Designing an antibody against a DUF4286 protein

A histidine sits midway along a short helical stretch, with an aspartate on one side and a tyrosine on the other. That helix, a neighboring strand and a bit of loop form our binding site on a DUF4286 domain-containing protein from Bacteroidota. The binder is an antibody Fv. All structures and binding effects here are computed rather than measured, so they may be mistaken.

Target sequence: MIIYNVTIKVDWSIAEDWEKWMKEEYIPELLETGCFDKHQLVRLLQVDETEGPTYATQYYAPTLTKYDHYLQYYAPALRKKVTEKWGQKYVDFRTLMQVVE

Starting antibody: VH: DVQLQESGPSLVKPSQTLSLTCSVTGDSIDVGGWSWIRKFPGNRLEYMGYVNEFGYTLYNPSLKSRISITRDTSKNQYYLDLNSVTTEDTATYYCANAVLEYWGQGTLVTVSA VL: DIVLTQSPATLSVTPGNSVSLSCRASQSISNDLHWYQQKSHESPRLLIKYASQRLSGIPSRFRGRGRGTRFRLSINSVETEDFGMYFCQQSYDDLFTFGGGTKLEIK

Co-folded model of the target and the binder:
Amino acid sequence: MIIYNVTIKVDWSIAEDWEKWMKEEYIPELLETGCFDKHQLVRLLQVDETEGPTYATQYYAPTLTKYDHYLQYYAPALRKKVTEKWGQKYVDFRTLMQVVE
Amino acid sequence: DVQLQESGPSLVKPSQTLSLTCSVTGDSIDVGGWSWIRKFPGNRLEYMGYVNEFGYTLYNPSLKSRISITRDTSKNQYYLDLNSVTTEDTATYYCANAVLEYWGQGTLVTVSA
Amino acid sequence: DIVLTQSPATLSVTPGNSVSLSCRASQSISNDLHWYQQKSHESPRLLIKYASQRLSGIPSRFRGRGRGTRFRLSINSVETEDFGMYFCQQSYDDLFTFGGGTKLEIK
Repeated sequence: MIIYNVTIKVDWSIAEDWEKWMKEEYIPELLETGCFDKHQLVRLLQVDETEGPTYATQYYAPTLTKYDHYLQYYAPALRKKVTEKWGQKYVDFRTLMQVVE
Repeated sequence: DVQLQESGPSLVKPSQTLSLTCSVTGDSIDVGGWSWIRKFPGNRLEYMGYVNEFGYTLYNPSLKSRISITRDTSKNQYYLDLNSVTTEDTATYYCANAVLEYWGQGTLVTVSA
Repeated sequence: DIVLTQSPATLSVTPGNSVSLSCRASQSISNDLHWYQQKSHESPRLLIKYASQRLSGIPSRFRGRGRGTRFRLSINSVETEDFGMYFCQQSYDDLFTFGGGTKLEIK
């Protein structure tokens, strides 16, 4: 089981709209690719929020191959939607994790 | 359009290290995963392994002690090192993306004294 | 390792006739089976992904079927450009394996 984790700090100016858009549009579309079986969206606590809140979205894939399939066939279009909608009002960081238990 | 091109020696002596380079154009190797495959005489294909955008590697267990796959994102290249080769490593070597949709032309490497 | 067994090893056909190539997996691999063509002096070309999904630019005479352990590639009305090697490959686990290949040759 692989976790594709995206940590993202969003400007306060977009935070409410971004969270709604994630829940209602972006995450459903990403899950429709069939590459990930489940997700969770969390907000990081006890971090510097001067410039905005920080969230993590975790997507669970059964294998590395499903993650690689997502990257090859779906990620470019989905990432483009993020940059086109929110511009420079966020920063993100990606990690890939394996479930060990 | 993504294009991959293998380069390196065509002849390697037994016990030496086979070192190949894959040059990628039309896409960045700092996204996704990048693979090595070989085809033996007699048309048997063997997946050798890959490296992904996080530097994670997966290797065929039959090669695990001898294989290293690395990358240099500043040159948009990734590399195969296969240590302690024997004549049984004579094959055509291919680089490819992680889902094996885009392949290089292949390079024949002969291991001979 | 997941073993893929292709049959027949060689298939001789007159252009215009139809053929079917077999790939059998040693365990269920769902639909995680892909078909490649390799002509002389060329790299492998992905024809069909996930058992039945033809890639863009692949002629409709190529059709893939199957799920689980039994997979087939059909070529309706074989053309002279279709002769060469055909390989199946599984991606059910992260250690990919290939079938031994089927050589499609002119009768």

Antibody residues carry HC or LC for the heavy or light chain, and are numbered sequentially along each chain. Every design is built on, and compared with, the best one so far, which we call the baseline.

1. Problem: What does LC D32N, a swap from acid to amide in CDR-L1, do?

Solution: It is expected to hurt badly, and the baseline stays. LC Asp32 only grazes target Lys66, yet with asparagine no reliable binding pose emerges. The two side chains are nearly the same shape, so the negative charge near that lysine probably matters more than the light contact suggests.

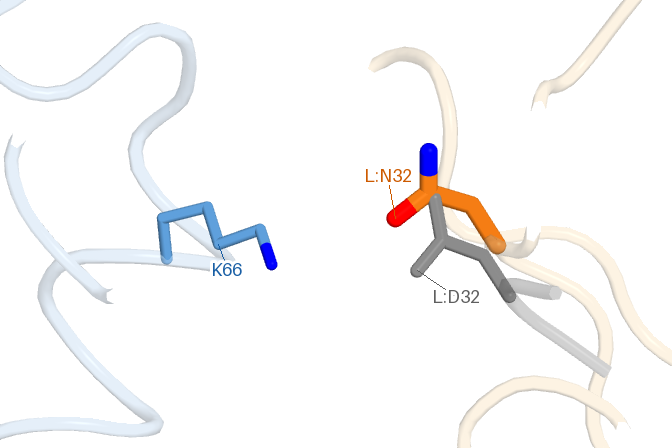
LC D32N beside target Lys66, with the old side chain in gray, the new one in orange and the target in blue. Each close-up shows one of several predicted models, with close polar atoms joined by dashes; the description keeps to bonds found in a majority of the models.

2. Problem: How does LC S91D in CDR-L3 fare?

Solution: The predicted effect is positive, and this becomes the baseline. LC Ser91 just brushes target Thr65, whereas aspartate rests against it and hydrogen bonds to target His69. HC Val99 also gains contact with that histidine. A carboxylate is a good acceptor for a histidine NH, which likely contributes to the gain.

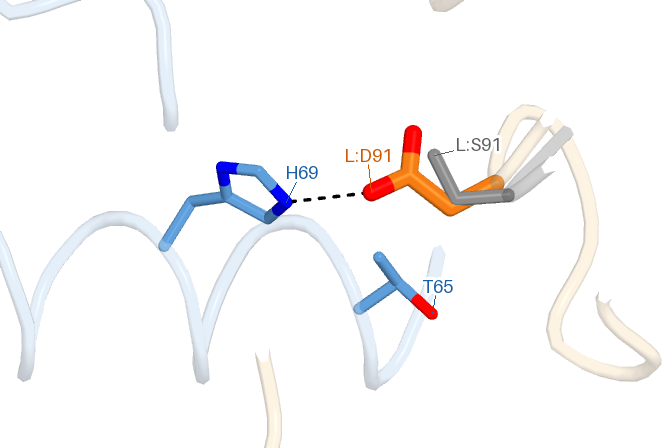
LC S91D with target Thr65 and His69.

3. Problem: What about LC Y92Q, one position along?

Solution: The change is computed to be about neutral, so we keep the tyrosine. Both side chains only skim target Thr63, suggesting that the ring does little at this edge of the site.

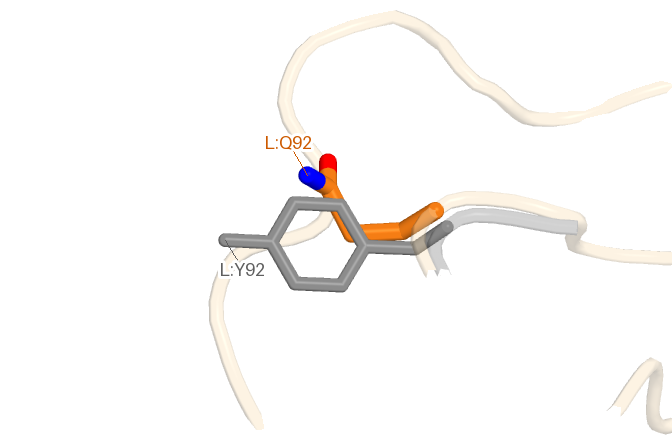
LC Y92Q, with no target residue near enough to be drawn.

4. Problem: What happens with HC F54D in CDR-H2?

Solution: It is computed to be strongly unfavorable and is dropped. HC Phe54 lies against target Leu96 on the strand, while the aspartate version has no dependable pose. A small charged group is presumably a poor partner for that greasy surface.

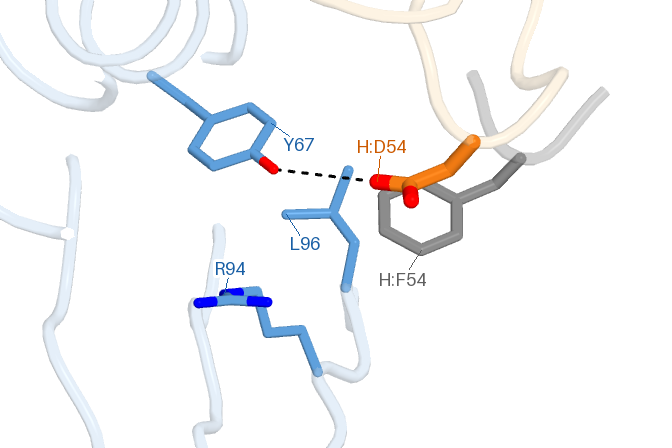
HC F54D near target Tyr67, Arg94 and Leu96.

5. Problem: What does removing a side chain with LC D91G do?

Solution: The predicted effect is sharply negative, so LC Asp91 stays. Glycine has nothing to rest on target Thr65 or bond to target His69, and the complex is no longer modelled with confidence. The original serine managed without that bond, so glycine may also make the loop too flexible.

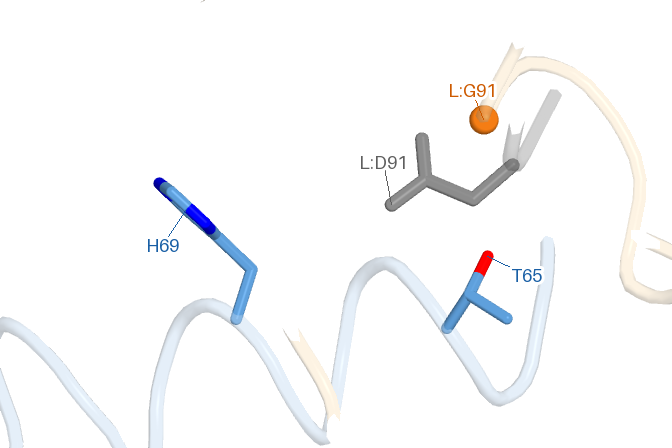
LC D91G with target Thr65 and His69.

6. Problem: How does an aromatic ring do in CDR-H2, with HC E53Y?

Solution: This is expected to hurt a great deal, and we discard it. HC Glu53 hydrogen bonds to target Tyr67, but tyrosine in its place leaves the pose uncertain. The ring may be too bulky, and it gives up a carboxylate well suited to accepting a bond from the target's hydroxyl.

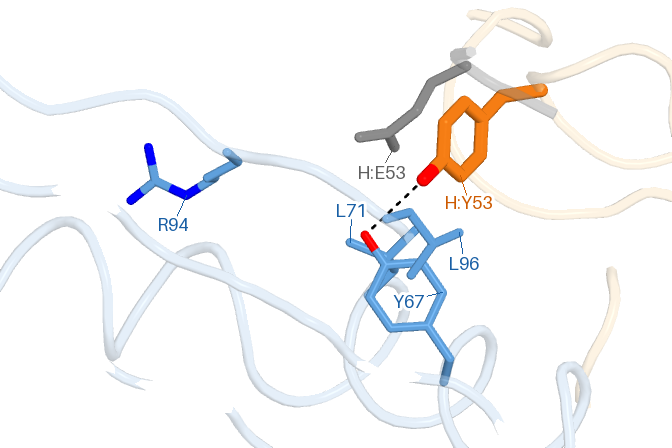
HC E53Y among target Tyr67, Leu71, Arg94 and Leu96.

7. Problem: What comes of combining HC Y56R/LC D93G, in CDR-H2 and CDR-L3?

Solution: The pair is computed to be highly unfavorable, and neither change is kept. In the baseline, HC Tyr56 leans on target Leu64 and LC Asp93 lightly touches target Thr65. After the changes, no trustworthy pose remains. Arginine may suit the leucine poorly, or glycine may loosen its loop, but we cannot separate the two.

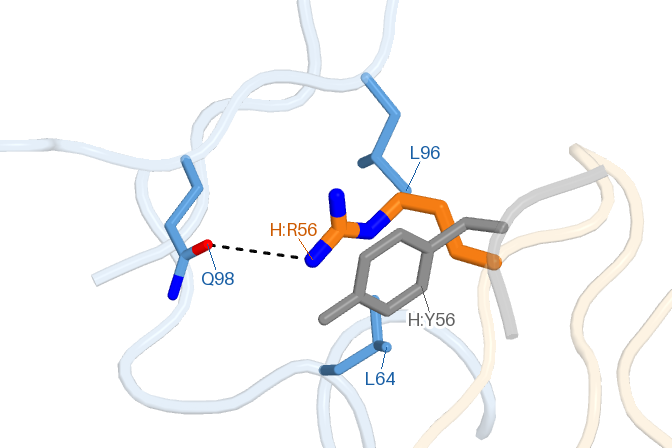
The HC Y56R half of the pair, near target Leu64, Leu96 and Gln98.

8. Problem: What is the effect of LC F96L in CDR-L3?

Solution: Predicted binding hardly moves, and the phenylalanine remains. LC Phe96 sits against target Thr65, which leucine scarcely reaches. That contact appears to contribute little, at least while another hydrophobic residue fills the position.

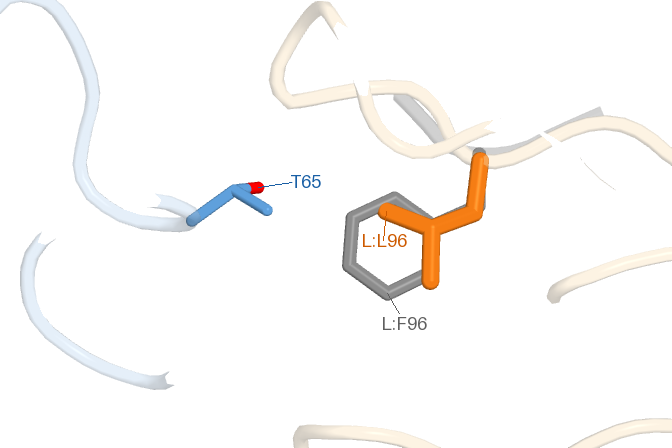
LC F96L beside target Thr65.

9. Problem: And the same swap in CDR-H2, HC F54L?

Solution: Here the predicted effect is strongly negative, so we keep HC Phe54. Leucine still meets target Leu96, and the contacts do not explain the drop. Since aspartate also fares poorly, the position may need the breadth of a flat ring as well as hydrophobicity.

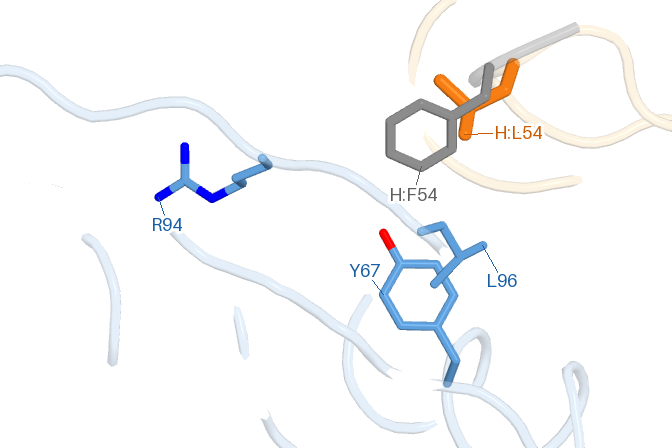
HC F54L near target Tyr67, Arg94 and Leu96.

10. Problem: How does HC E53N/LC D91Y, which replaces an acid on each chain, compare?

Solution: It is expected to hurt, and the baseline holds. HC Asn53 loses the hydrogen bond to target Tyr67 and finds no stable contact. LC Tyr91 lies against target Thr65 and His69 but no longer bonds to the histidine. HC Glu101 picks up a hydrogen bond to target Gln72, apparently too little to compensate. Either change, or both, could be responsible.

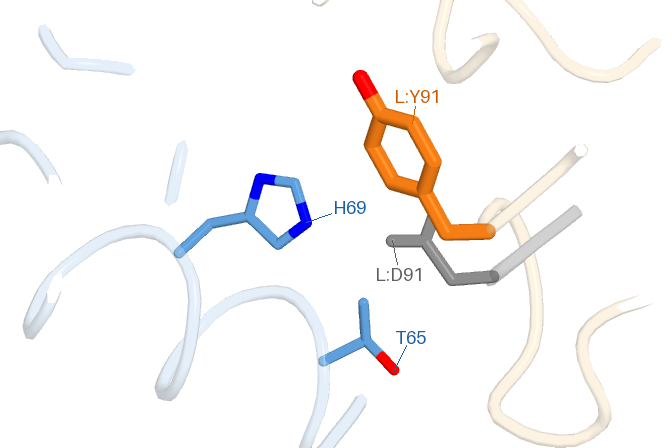
The LC D91Y half of the pair, with target Thr65 and His69.

11. Problem: What if an acid is shortened by one carbon, as in HC E53D?

Solution: The change is computed to be favorable and joins the baseline. HC Asp53 keeps the hydrogen bond to target Tyr67 and now also nestles against that residue and target Leu71. The shorter side chain seems to allow a snugger fit, and it has less flexibility to lose on binding.

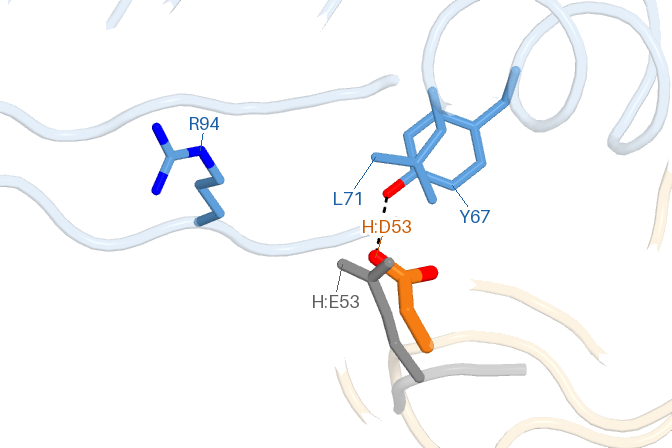
HC E53D with target Tyr67, Leu71 and Arg94.

12. Problem: What does LC D94Y do in CDR-L3?

Solution: The predicted effect is heavily negative, and the design is set aside. LC Asp94 hydrogen bonds to the backbone of target Leu64 and Thr65, bonds to the Thr65 side chain and rests on Leu64. Tyrosine yields no credible pose. These target residues begin the helix, where exposed backbone NH groups welcome a compact acceptor, a role that a large ring probably cannot fill.

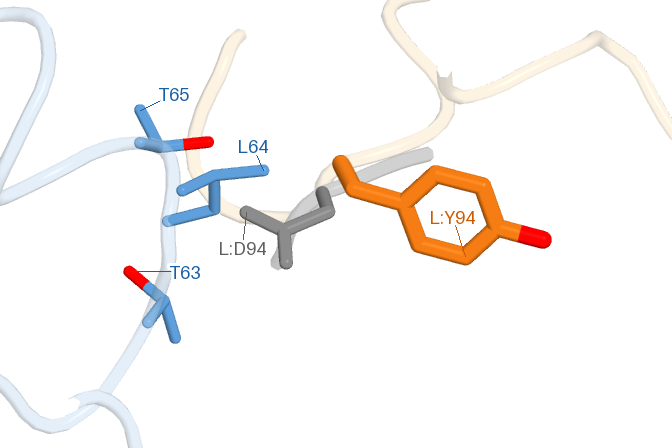
LC D94Y beside target Thr63, Leu64 and Thr65.

13. Problem: How does HC L58Y, further along CDR-H2, turn out?

Solution: It is expected to make little difference, so the leucine stays. Old and new side chains alike make only glancing contact with target Leu64, and the added bulk finds no new partner.

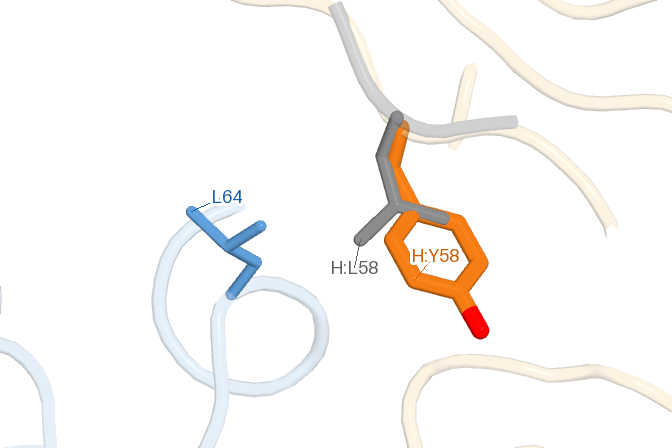
HC L58Y near target Leu64.

14. Problem: What follows from HC D53N, which keeps the size and removes the charge?

Solution: The computed result is very unfavorable, and HC Asp53 is retained. Asparagine gives up the bond and close fit with target Tyr67 and only brushes target Leu71. Next door, HC Phe54 loses contact with target Tyr67, Arg94 and Thr95. The carboxylate thus seems to help seat this part of the loop, consistent with both acids bonding to Tyr67.

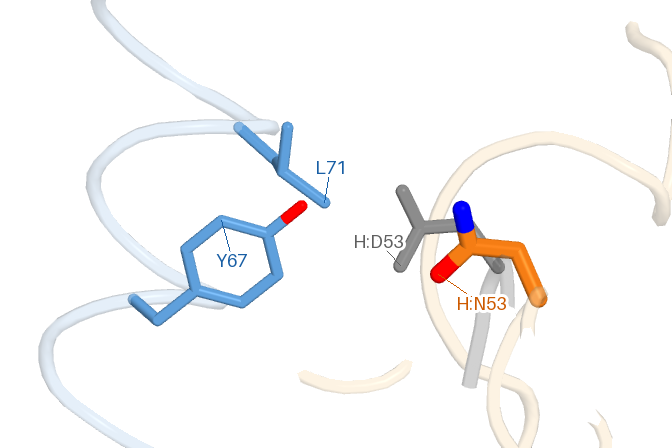
HC D53N with target Tyr67 and Leu71.

15. Problem: What about the same swap in CDR-L3, LC D94N?

Solution: It is expected to hurt severely and is not carried forward. LC Asp94 grips target Leu64 and Thr65, but asparagine gives no convincing pose despite its similar size. Bulk alone therefore seems not to explain the tyrosine result. The start of a helix carries a partial positive charge and likely prefers a full carboxylate.

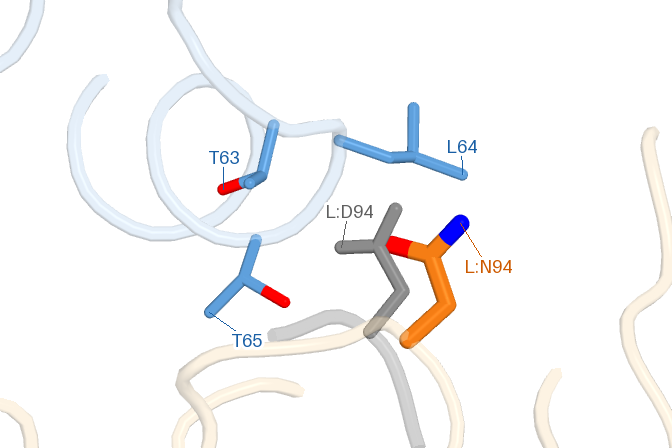
LC D94N beside target Thr63, Leu64 and Thr65.

16. Problem: What do leucines in CDR-H1 and CDR-H3, HC G32L/E101L, do together?

Solution: The predicted effect is positive, and both enter the baseline. HC Gly32 hardly reaches target Leu71, while leucine settles against it. HC Leu101 trades the glutamate's hydrogen bond to target Tyr73 for contact with target Gln72. HC Asp53 also ends up close to target Asp68, a potentially repulsive pairing. Added nonpolar contact plausibly outweighs these costs, though neither leucine can be credited alone.

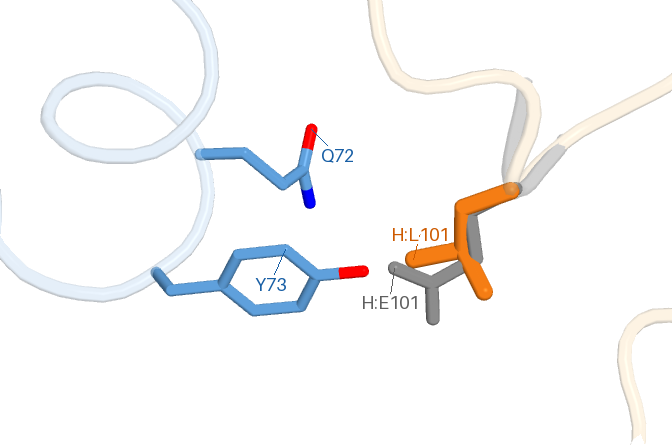
The HC E101L half of the pair, with target Gln72 and Tyr73.

That last design is the best overall. It carries HC G32L/E53D/E101L and LC S91D, has a confidently modelled interface, and is predicted to bind far better than the starting antibody.

Final antibody: VH: DVQLQESGPSLVKPSQTLSLTCSVTGDSIDVLGWSWIRKFPGNRLEYMGYVNDFGYTLYNPSLKSRISITRDTSKNQYYLDLNSVTTEDTATYYCANAVLLYWGQGTLVTVSA VL: DIVLTQSPATLSVTPGNSVSLSCRASQSISNDLHWYQQKSHESPRLLIKYASQRLSGIPSRFRGRGRGTRFRLSINSVETEDFGMYFCQQDYDDLFTFGGGTKLEIK

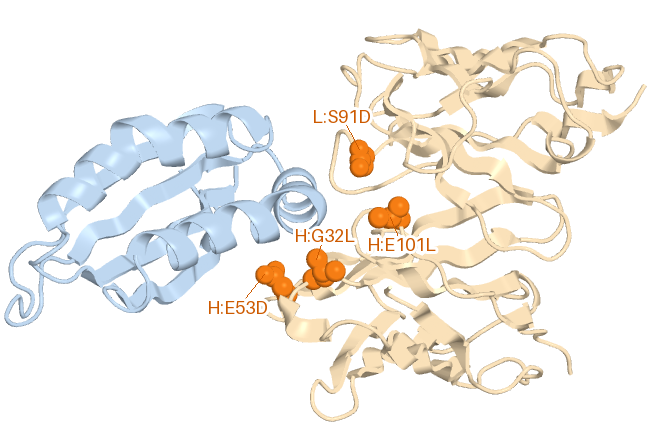
The final complex, with the target in pale blue, the antibody in pale orange and the side chains that differ from the start as orange spheres.

So what does this target want? The predictions favor well-placed aspartates along its helix. LC Asp94 caps the helix start at target Leu64 and Thr65, LC Asp91 bonds to target His69, and LC Asp32 forms a salt bridge with target Lys66 in the final model. HC Asp53 bonds to target Tyr67 and is preferred over the longer glutamate.

They also favor an aromatic ring at HC 54, spanning target Tyr67 and the strand from Arg94 to Leu96, and leucines at HC 32 and 101, tested only as a pair, against target Leu71 and Gln72. HC Tyr50 on target Asp68, LC Tyr50 on target His69, and HC Asn97 through Val99 along the helix complete the core, though none of these is varied. LC 92, LC 96 and HC 58 each tolerate the one swap tried, without a predicted gain.

The predictions argue against asparagine at LC 32, LC 94 or HC 53, tyrosine at LC 94 or HC 53, glycine at LC 91, leucine or aspartate at HC 54, and the HC Y56R/LC D93G pair. At this site, even a replacement of nearly the same shape can be computed to cost a great deal when it removes a negative charge.